Student: The target is the integrase DNA-binding domain-containing protein from Orientia tsutsugamushi, with this sequence: MESISLKLTNRLLRKIKIPNEGTLIIHDEGEAKLKVKVSCTERKILSFEKKFRKEGIKIKIGEFPDLSIKEARKKAKELEN
The starting antibody Fv is: VH: EVQLQQSGAELVKAGASVKLSCPASGLTIRRHYMHWVKQRPEQGLEWIGRIDARSGSTKFDPKFQGKATITADTSSNTAYLQLSSLTSEDTAVYYCARDEDGSMAYWGQGTTLTVSS VL: DIQMTQSSSSFSVSLGDRVTITCKATEDVEEEVAWYQQKPGSAPRLLISGATTLQTGVPSRFSGSGSGKDYTLSITSLQTEDVATYYCQQYDNFPYTFGGGTKLEIK

This is the structural model for those sequences.
Amino acid sequence: MESISLKLTNRLLRKIKIPNEGTLIIHDEGEAKLKVKVSCTERKILSFEKKFRKEGIKIKIGEFPDLSIKEARKKAKELEN
Amino acid sequence: EVQLQQSGAELVKAGASVKLSCPASGLTIRRHYMHWVKQRPEQGLEWIGRIDARSGSTKFDPKFQGKATITADTSSNTAYLQLSSLTSEDTAVYYCARDEDGSMAYWGQGTTLTVSS
Amino acid sequence: DIQMTQSSSSFSVSLGDRVTITCKATEDVEEEVAWYQQKPGSAPRLLISGATTLQTGVPSRFSGSGSGKDYTLSITSLQTEDVATYYCQQYDNFPYTFGGGTKLEIK
């Protein structure tokens, strides 16, 4: 349940320390609705999340490194609109 | 020793298809991306695409969509590039390379493809 | 797509020179830049990754620098074996793209 805000980059995600248990959530400073969940199993899931009528909408965009951060931001912008 | 030993030169007629191979020895492809790069005579390097050898997931330069197919067989530790509907524009040297954190650290010697009319 | 531009297609150089090859991206590539050396008849050789990281076995006279859109490869005290064509490449976003190459030639 740990969460931080950083500008996501491909290099950051390659070097990020994997949590011993649970997940680390990184909110992208480059695209406000984009985040990544870094699991203790080393998976890095990119998602779009926003609030709509006090509901959380969460959509999986893809998984790093199959999806670059620039691709993820583009997908998040498309989902916002 | 670590090697990407590409298949030998090919002479193929226009309109045909060809499948180039990139067997690896001394390293595994299973947990890596394998890239293919084109170089026309006396010209620069063009990235064709890559494959995640484990999952089969691919990415391509749009210029090669429909032209190129990239596959991998982890049991034979080999990556493949198939080119279809060959034209003279496909005459080039084709390199395979293994990814190391995004850059291409290991290269094959290249396969020369000549497309005759 | 991100374009990588090497402004010079060739340099005439002398042994012992300091040579600087530049590469400009059309957008910030977050230091996800590699430099390759290619000699005639041979495959490219990775020299630098991550804009600055010298690869094992590459002579220390090679170095890389840059950030954002602007990157350089430097060769100090040029040797005969450094006569080759040099390519930059970005791997920040798909498709990956190479610069057009810079060929070093002895005066």

Tutor: None of these binders has been made or tested, so every structure and binding effect is a prediction.

Student: Numbering each chain sequentially, with H: for heavy, L: for light and no prefix for the target, what about L:E30N with L:D92N? L:E30 forms a salt bridge with K7, while L:D92 hydrogen-bonds to N10 and bridges to K70.

Tutor: The calculation strongly disfavors the pair and finds no reliable pose. Neutral amides probably cannot replace the attraction to those lysines, though neither mutation is isolated.

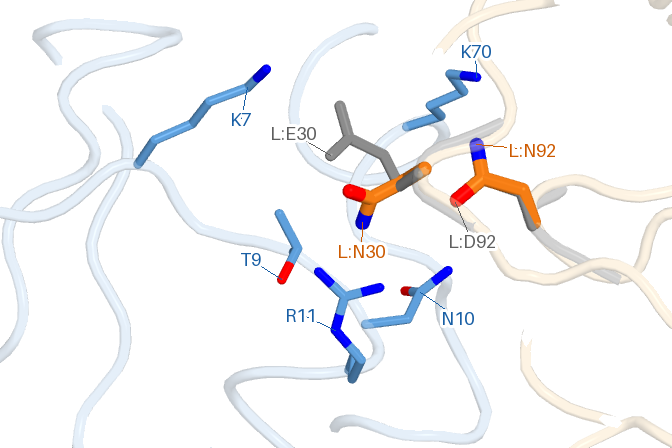
L:E30N and L:D92N are overlaid on the earlier pose near K7, N10 and K70, with old side chains gray, new ones orange and target residues blue. The close-ups each come from a single predicted structure, whose polar contacts are dashed; the text counts only contacts that most of the models share.

Student: L:E32, in CDR-L1, pairs with the target's R14. How does L:E32I fare?

Tutor: It is expected to hurt badly, leaving the binding mode uncertain. Isoleucine offers arginine no countercharge, which is the likely problem.

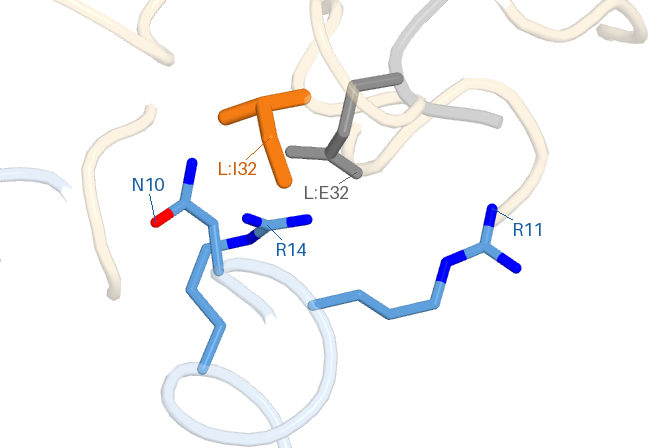
L:E32I is shown with N10, R11 and R14.

Student: What about H:K59A in CDR-H2, where the lysine bridges to E71?

Tutor: This is heavily disfavored, and no dependable complex emerges. Alanine presumably lacks both the reach and the charge to engage that glutamate.

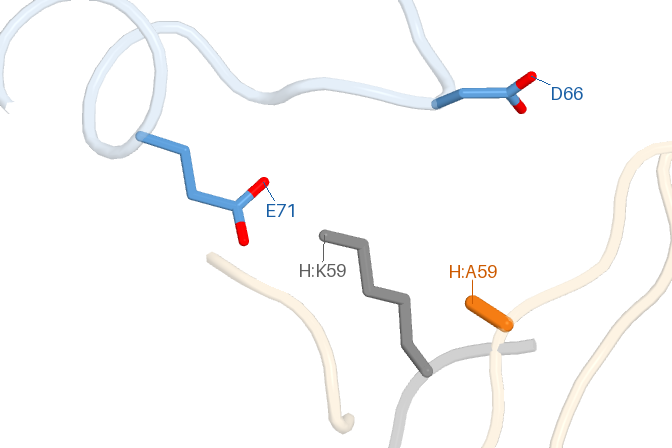
H:K59A appears beside D66 and E71.

Student: L:E27 makes a salt bridge with K70. What happens with L:E27V?

Tutor: The calculation goes sharply against it and cannot place the antibody with confidence. Removing an acid near K70 may be the cause. The template, our best design so far, remains the starting sequence.

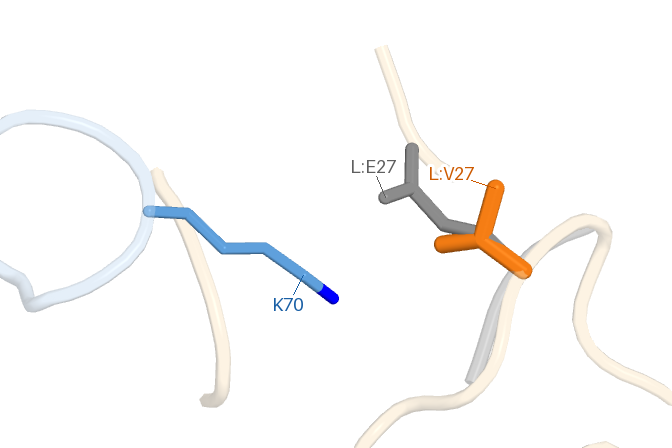
L:E27V is overlaid on the earlier pose near K70.

Student: And H:K59R, at the lysine that pairs with E71?

Tutor: It is expected to help and becomes the template. Arginine keeps the E71 bridge and adds a hydrogen bond to the D66 backbone, probably because its broad guanidinium group can serve both. H:D52 also no longer sits close to the like-charged D66. However, the H:Y33 bond to D66 and the L:E27 bridge to K70 disappear, so that bridge is apparently dispensable here.

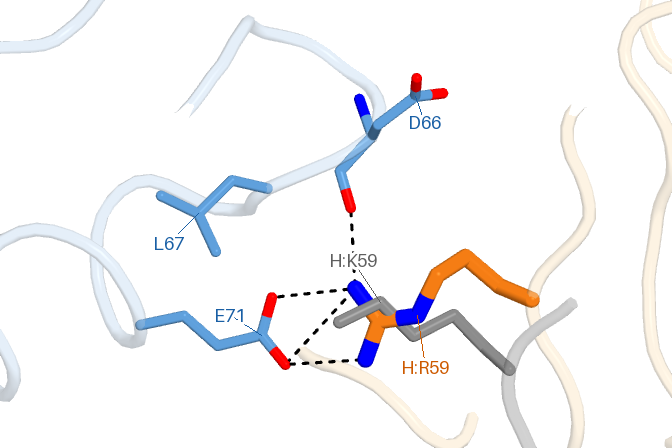
H:K59R is shown with D66, L67 and E71.

Student: What does L:D92V do? This CDR-L3 aspartate hydrogen-bonds to N10 through backbone and side chain, and rests against K70 in a salt bridge.

Tutor: It is expected to hurt considerably. Valine retains the backbone bond and the packing, but loses the side-chain bond and the bridge, and L:E30 lets go of K7. New contacts elsewhere, including L:E27 with K70, do not seem to make up for the carboxylate.

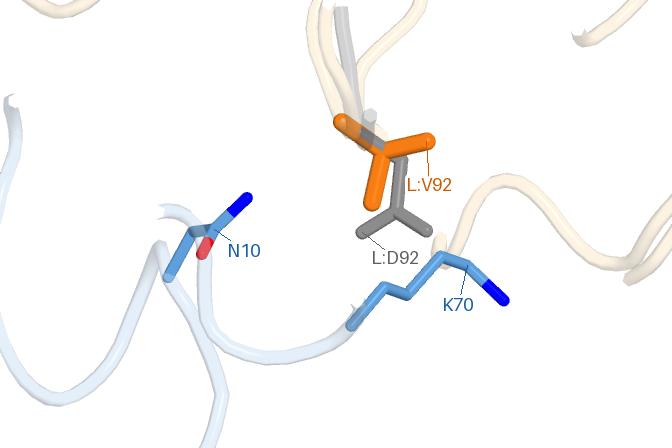
L:D92V appears with N10 and K70.

Student: How about L:E32D, shortening the acid that pairs with R14?

Tutor: The prediction is about level, so the template stays. Aspartate still bridges to R14, bonds to N10 and leans on R11, while L:Y91 engages R14. Beside the isoleucine result, this suggests charge matters more than length here.

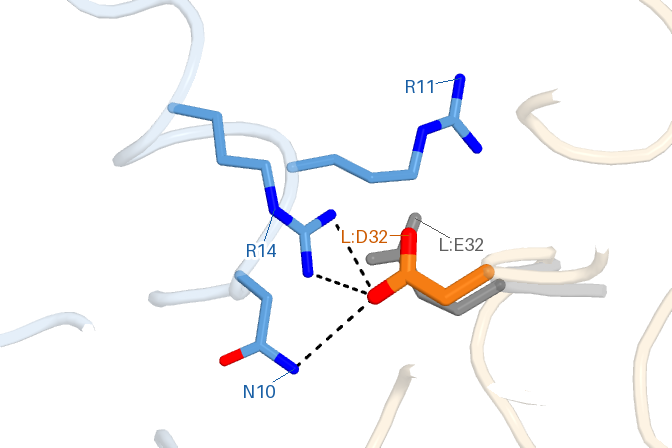
L:E32D is shown among N10, R11 and R14.

Student: H:G102, in CDR-H3, only grazes R14. What about H:G102D?

Tutor: The calculation has no real preference, and glycine stays. Aspartate lies against R14 and forms a salt bridge, but the cost of stripping water from its charge may cancel the gain.

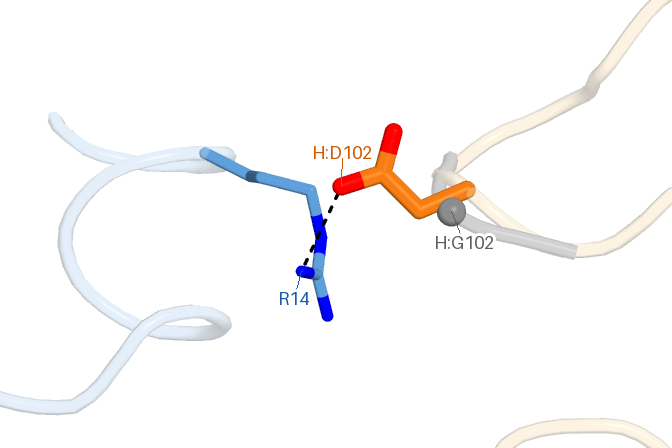
H:G102D appears beside R14.

Student: Suppose L:E32I comes with L:Y91F? The glutamate bridges to R14, and the tyrosine brushes N10 and R14.

Tutor: That variant is strongly disfavored, with no trustworthy pose. L:E32I alone behaves similarly on the starting design, so we learn little about phenylalanine beyond its failure to compensate.

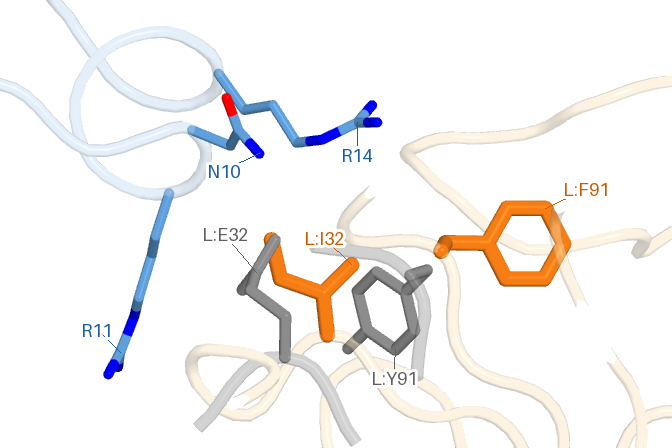
L:E32I and L:Y91F are shown with N10, R11 and R14.

Student: L:G50, in CDR-L2, has only marginal contact with R11. What does L:G50A change?

Tutor: Almost nothing in the prediction, and it is not kept. Alanine stays just as peripheral to R11, so the methyl group seems to fit without contributing.

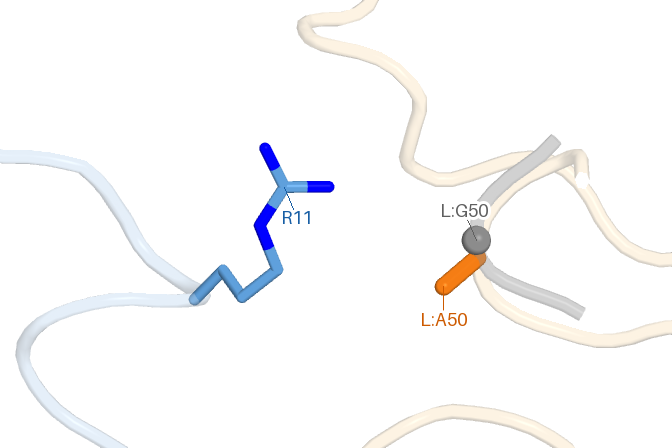
L:G50A appears near R11.

Student: H:R50 hydrogen-bonds to the backbone of P65. How is H:R50K judged?

Tutor: It is expected to hurt a great deal. Lysine merely skims P65 and D66, and the bond is lost, although L:E27 regains its K70 bridge. Since the charge is unchanged, arginine's reach and bonding geometry are probably what count.

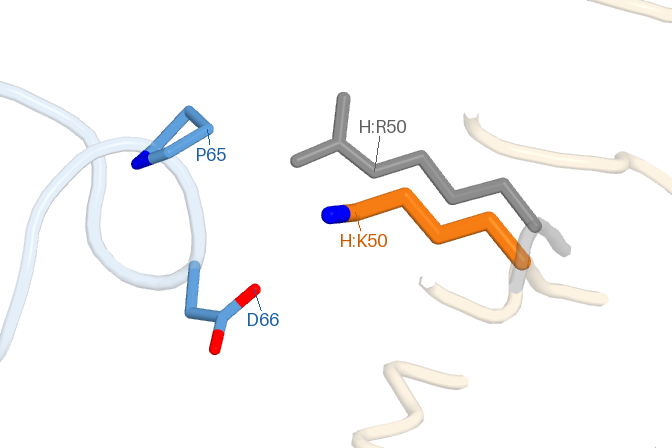
H:R50K is shown with P65 and D66.

Student: What about H:G102L, at the glycine on the edge of R14?

Tutor: The calculation favors it, and it joins H:K59R in the template. Leucine packs against R14, neighboring H:D101 gains a bridge to that arginine, and L:E27 settles against K70. Packing of H:Y33 on P65 and L:D92 on K70 is lost. Leucine may cover arginine's hydrocarbon stem while the adjacent acid meets its charge.

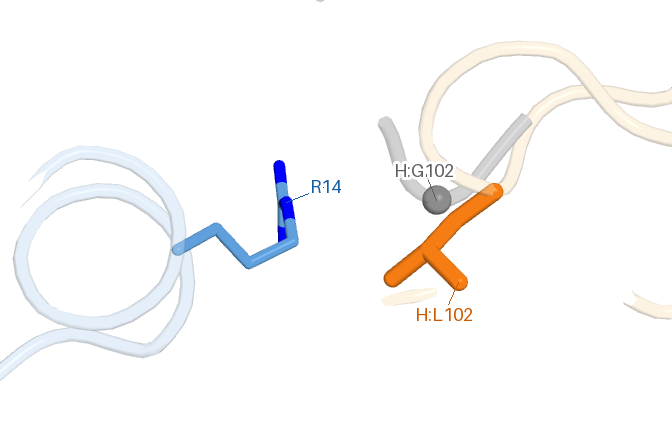
H:G102L appears beside R14.

Student: Take H:L102Y with L:E32I. The leucine rests on R14, and the glutamate now bridges to both R11 and R14.

Tutor: Together they are heavily disfavored, and the pose becomes uncertain. Losing the acid could explain that on its own, so tyrosine cannot be judged separately.

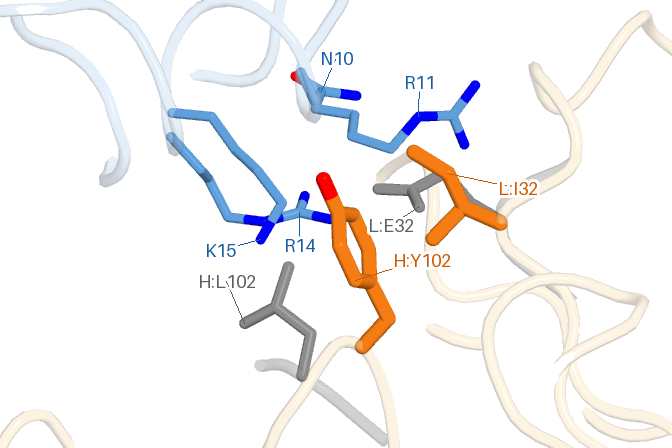
H:L102Y and L:E32I are overlaid on the earlier pose near N10, R11, R14 and K15.

Student: And H:L102M with L:E31G? The leucine contacts R14, while L:E31, which bridges to R11 in the starting design, now hardly reaches it.

Tutor: This pair is expected to help, and both mutations enter the template. Methionine packs against R14 and P65, and the glycine backbone hydrogen-bonds to R11. H:Y33 returns to P65, while L:E27 stops resting on K70. A flexible methionine may span the site better, and glycine may let its loop approach, but the credit cannot be divided.

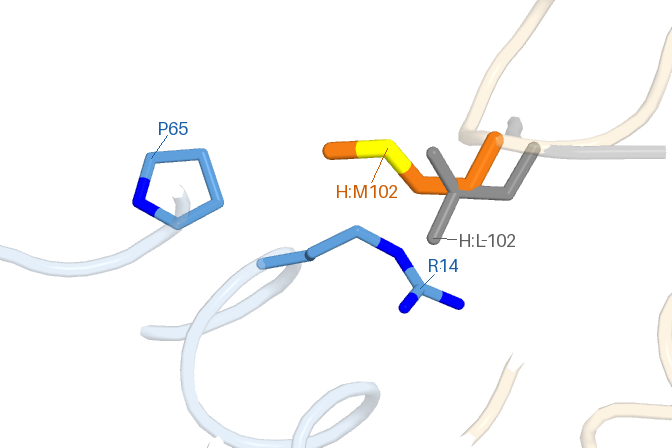
H:L102M is shown with R14 and P65.

Student: What if two acids trade lengths, L:E32D with L:D92E? L:E32 pairs with R11 and R14, and L:D92 holds N10 and K70.

Tutor: The calculation strongly disfavors the combination, and no convincing pose results. L:E32D is neutral on an earlier template, which casts suspicion on the longer acid at L:92. Still, L:E32 has since gained its R11 bridge, so either mutation could matter.

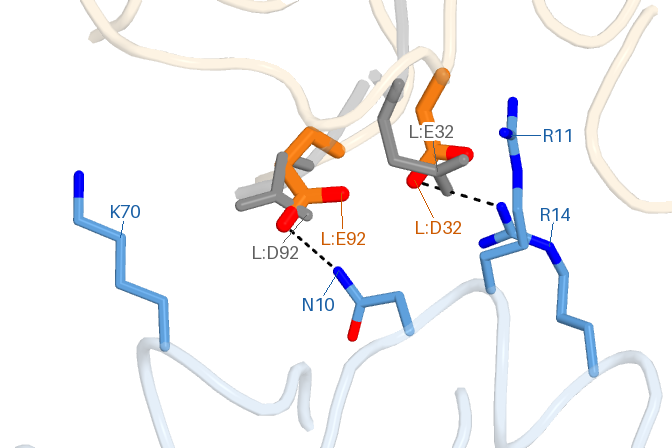
L:E32D and L:D92E appear with N10, R11, R14 and K70.

Student: L:V29 lightly touches K70, and L:Y91 lightly touches R14. What about L:V29I with L:Y91L?

Tutor: They are expected to hurt substantially. Isoleucine remains marginal and leucine makes no lasting target contact. H:D101 loses its packing on R14 and H:M102 its packing on P65, though H:R50 gains a bridge to D66. The original residues may support the loops' shape, since their direct contacts explain little.

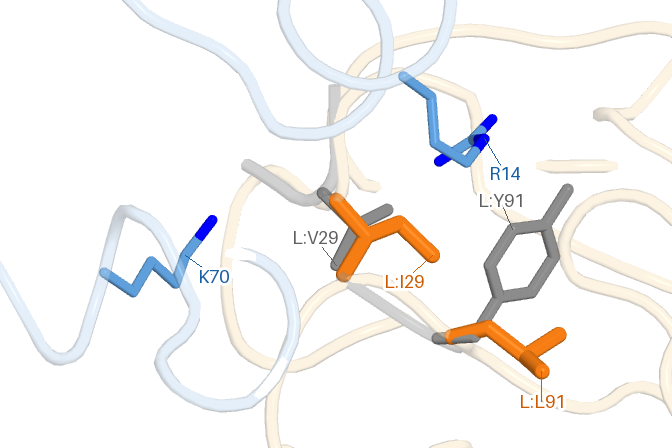
L:V29I and L:Y91L are shown with R14 and K70.

Student: H:R59 bonds to the D66 backbone and bridges to E71. How does H:R59Y do?

Tutor: It is disfavored by a wide margin. Tyrosine loses both interactions and only brushes D66 and L67. H:Y33 and H:R50 pick up bonds to D66, but H:S57 loses its own, and L:I2 and L:F94 lift off K70 and S68. As with alanine, the missing positive charge is a likely cause.

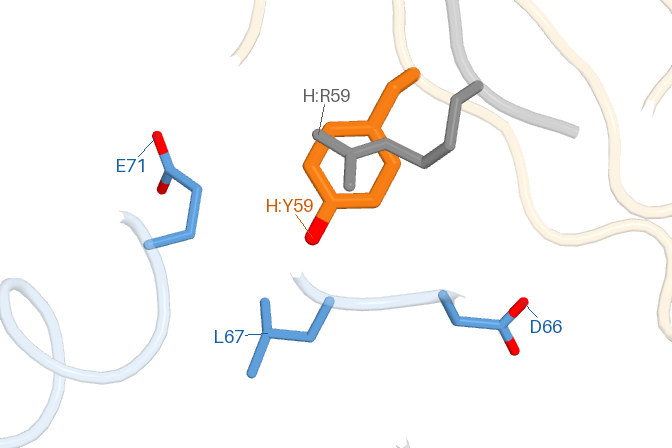
H:R59Y appears with D66, L67 and E71.

Student: What about H:R50L with L:N93D? The arginine bonds to the P65 backbone, and the asparagine bonds to S68 and lies against K70.

Tutor: The pair is expected to hurt severely and is not kept. Leucine has no stable contact, although H:Y33 takes over the P65 bond. Aspartate preserves the asparagine's contacts but brings negative charge near E71, and H:D52 again approaches D66. Both the lost arginine and repulsion plausibly contribute.

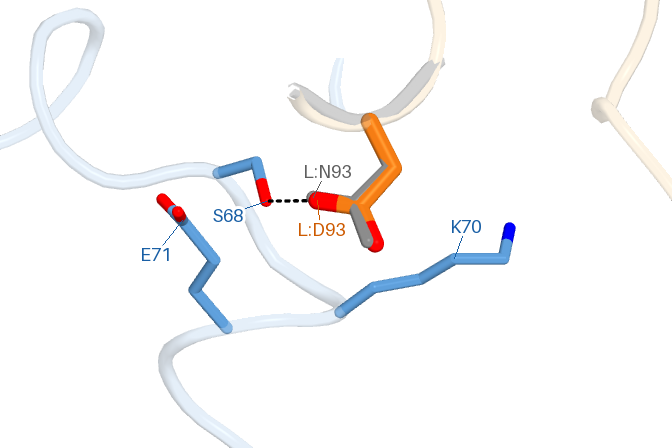
L:N93D is shown with S68, K70 and E71.

Student: Which design comes out best overall?

Tutor: The one carrying H:K59R, H:G102M and L:E31G. The calculation favors it greatly over the start and models its interface confidently. Its sequence is: VH: EVQLQQSGAELVKAGASVKLSCPASGLTIRRHYMHWVKQRPEQGLEWIGRIDARSGSTRFDPKFQGKATITADTSSNTAYLQLSSLTSEDTAVYYCARDEDMSMAYWGQGTTLTVSS VL: DIQMTQSSSSFSVSLGDRVTITCKATEDVEGEVAWYQQKPGSAPRLLISGATTLQTGVPSRFSGSGSGKDYTLSITSLQTEDVATYYCQQYDNFPYTFGGGTKLEIK

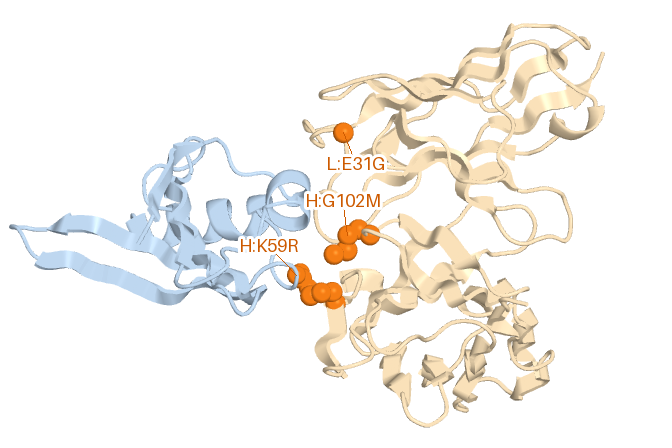
The final complex shows the target in pale blue, the binder in pale orange and the side chains changed from the start as orange spheres.

Student: So what does this target want from a binder?

Tutor: The predictions favor acids facing its basic residues: L:E32 at R11 and R14, L:D92 at K70 and N10, and, with less direct evidence, L:E30 at K7 and H:D101 at R14. On the acidic side, they favor arginines at H:59, reaching E71 and the D66 backbone, and at H:50, bonding to the P65 backbone. Between these regions, they prefer leucine or methionine at H:102 against R14, with methionine also reaching P65 when paired with glycine at L:31. L:N93 and L:F94 complete the contact at S68.

They argue against hydrophobic replacements at L:27, L:32 or L:92, removing the positive charge at H:59, and even lysine at H:50. More tentatively, avoid an acid at L:93 near E71, and changing L:V29 and L:Y91 together.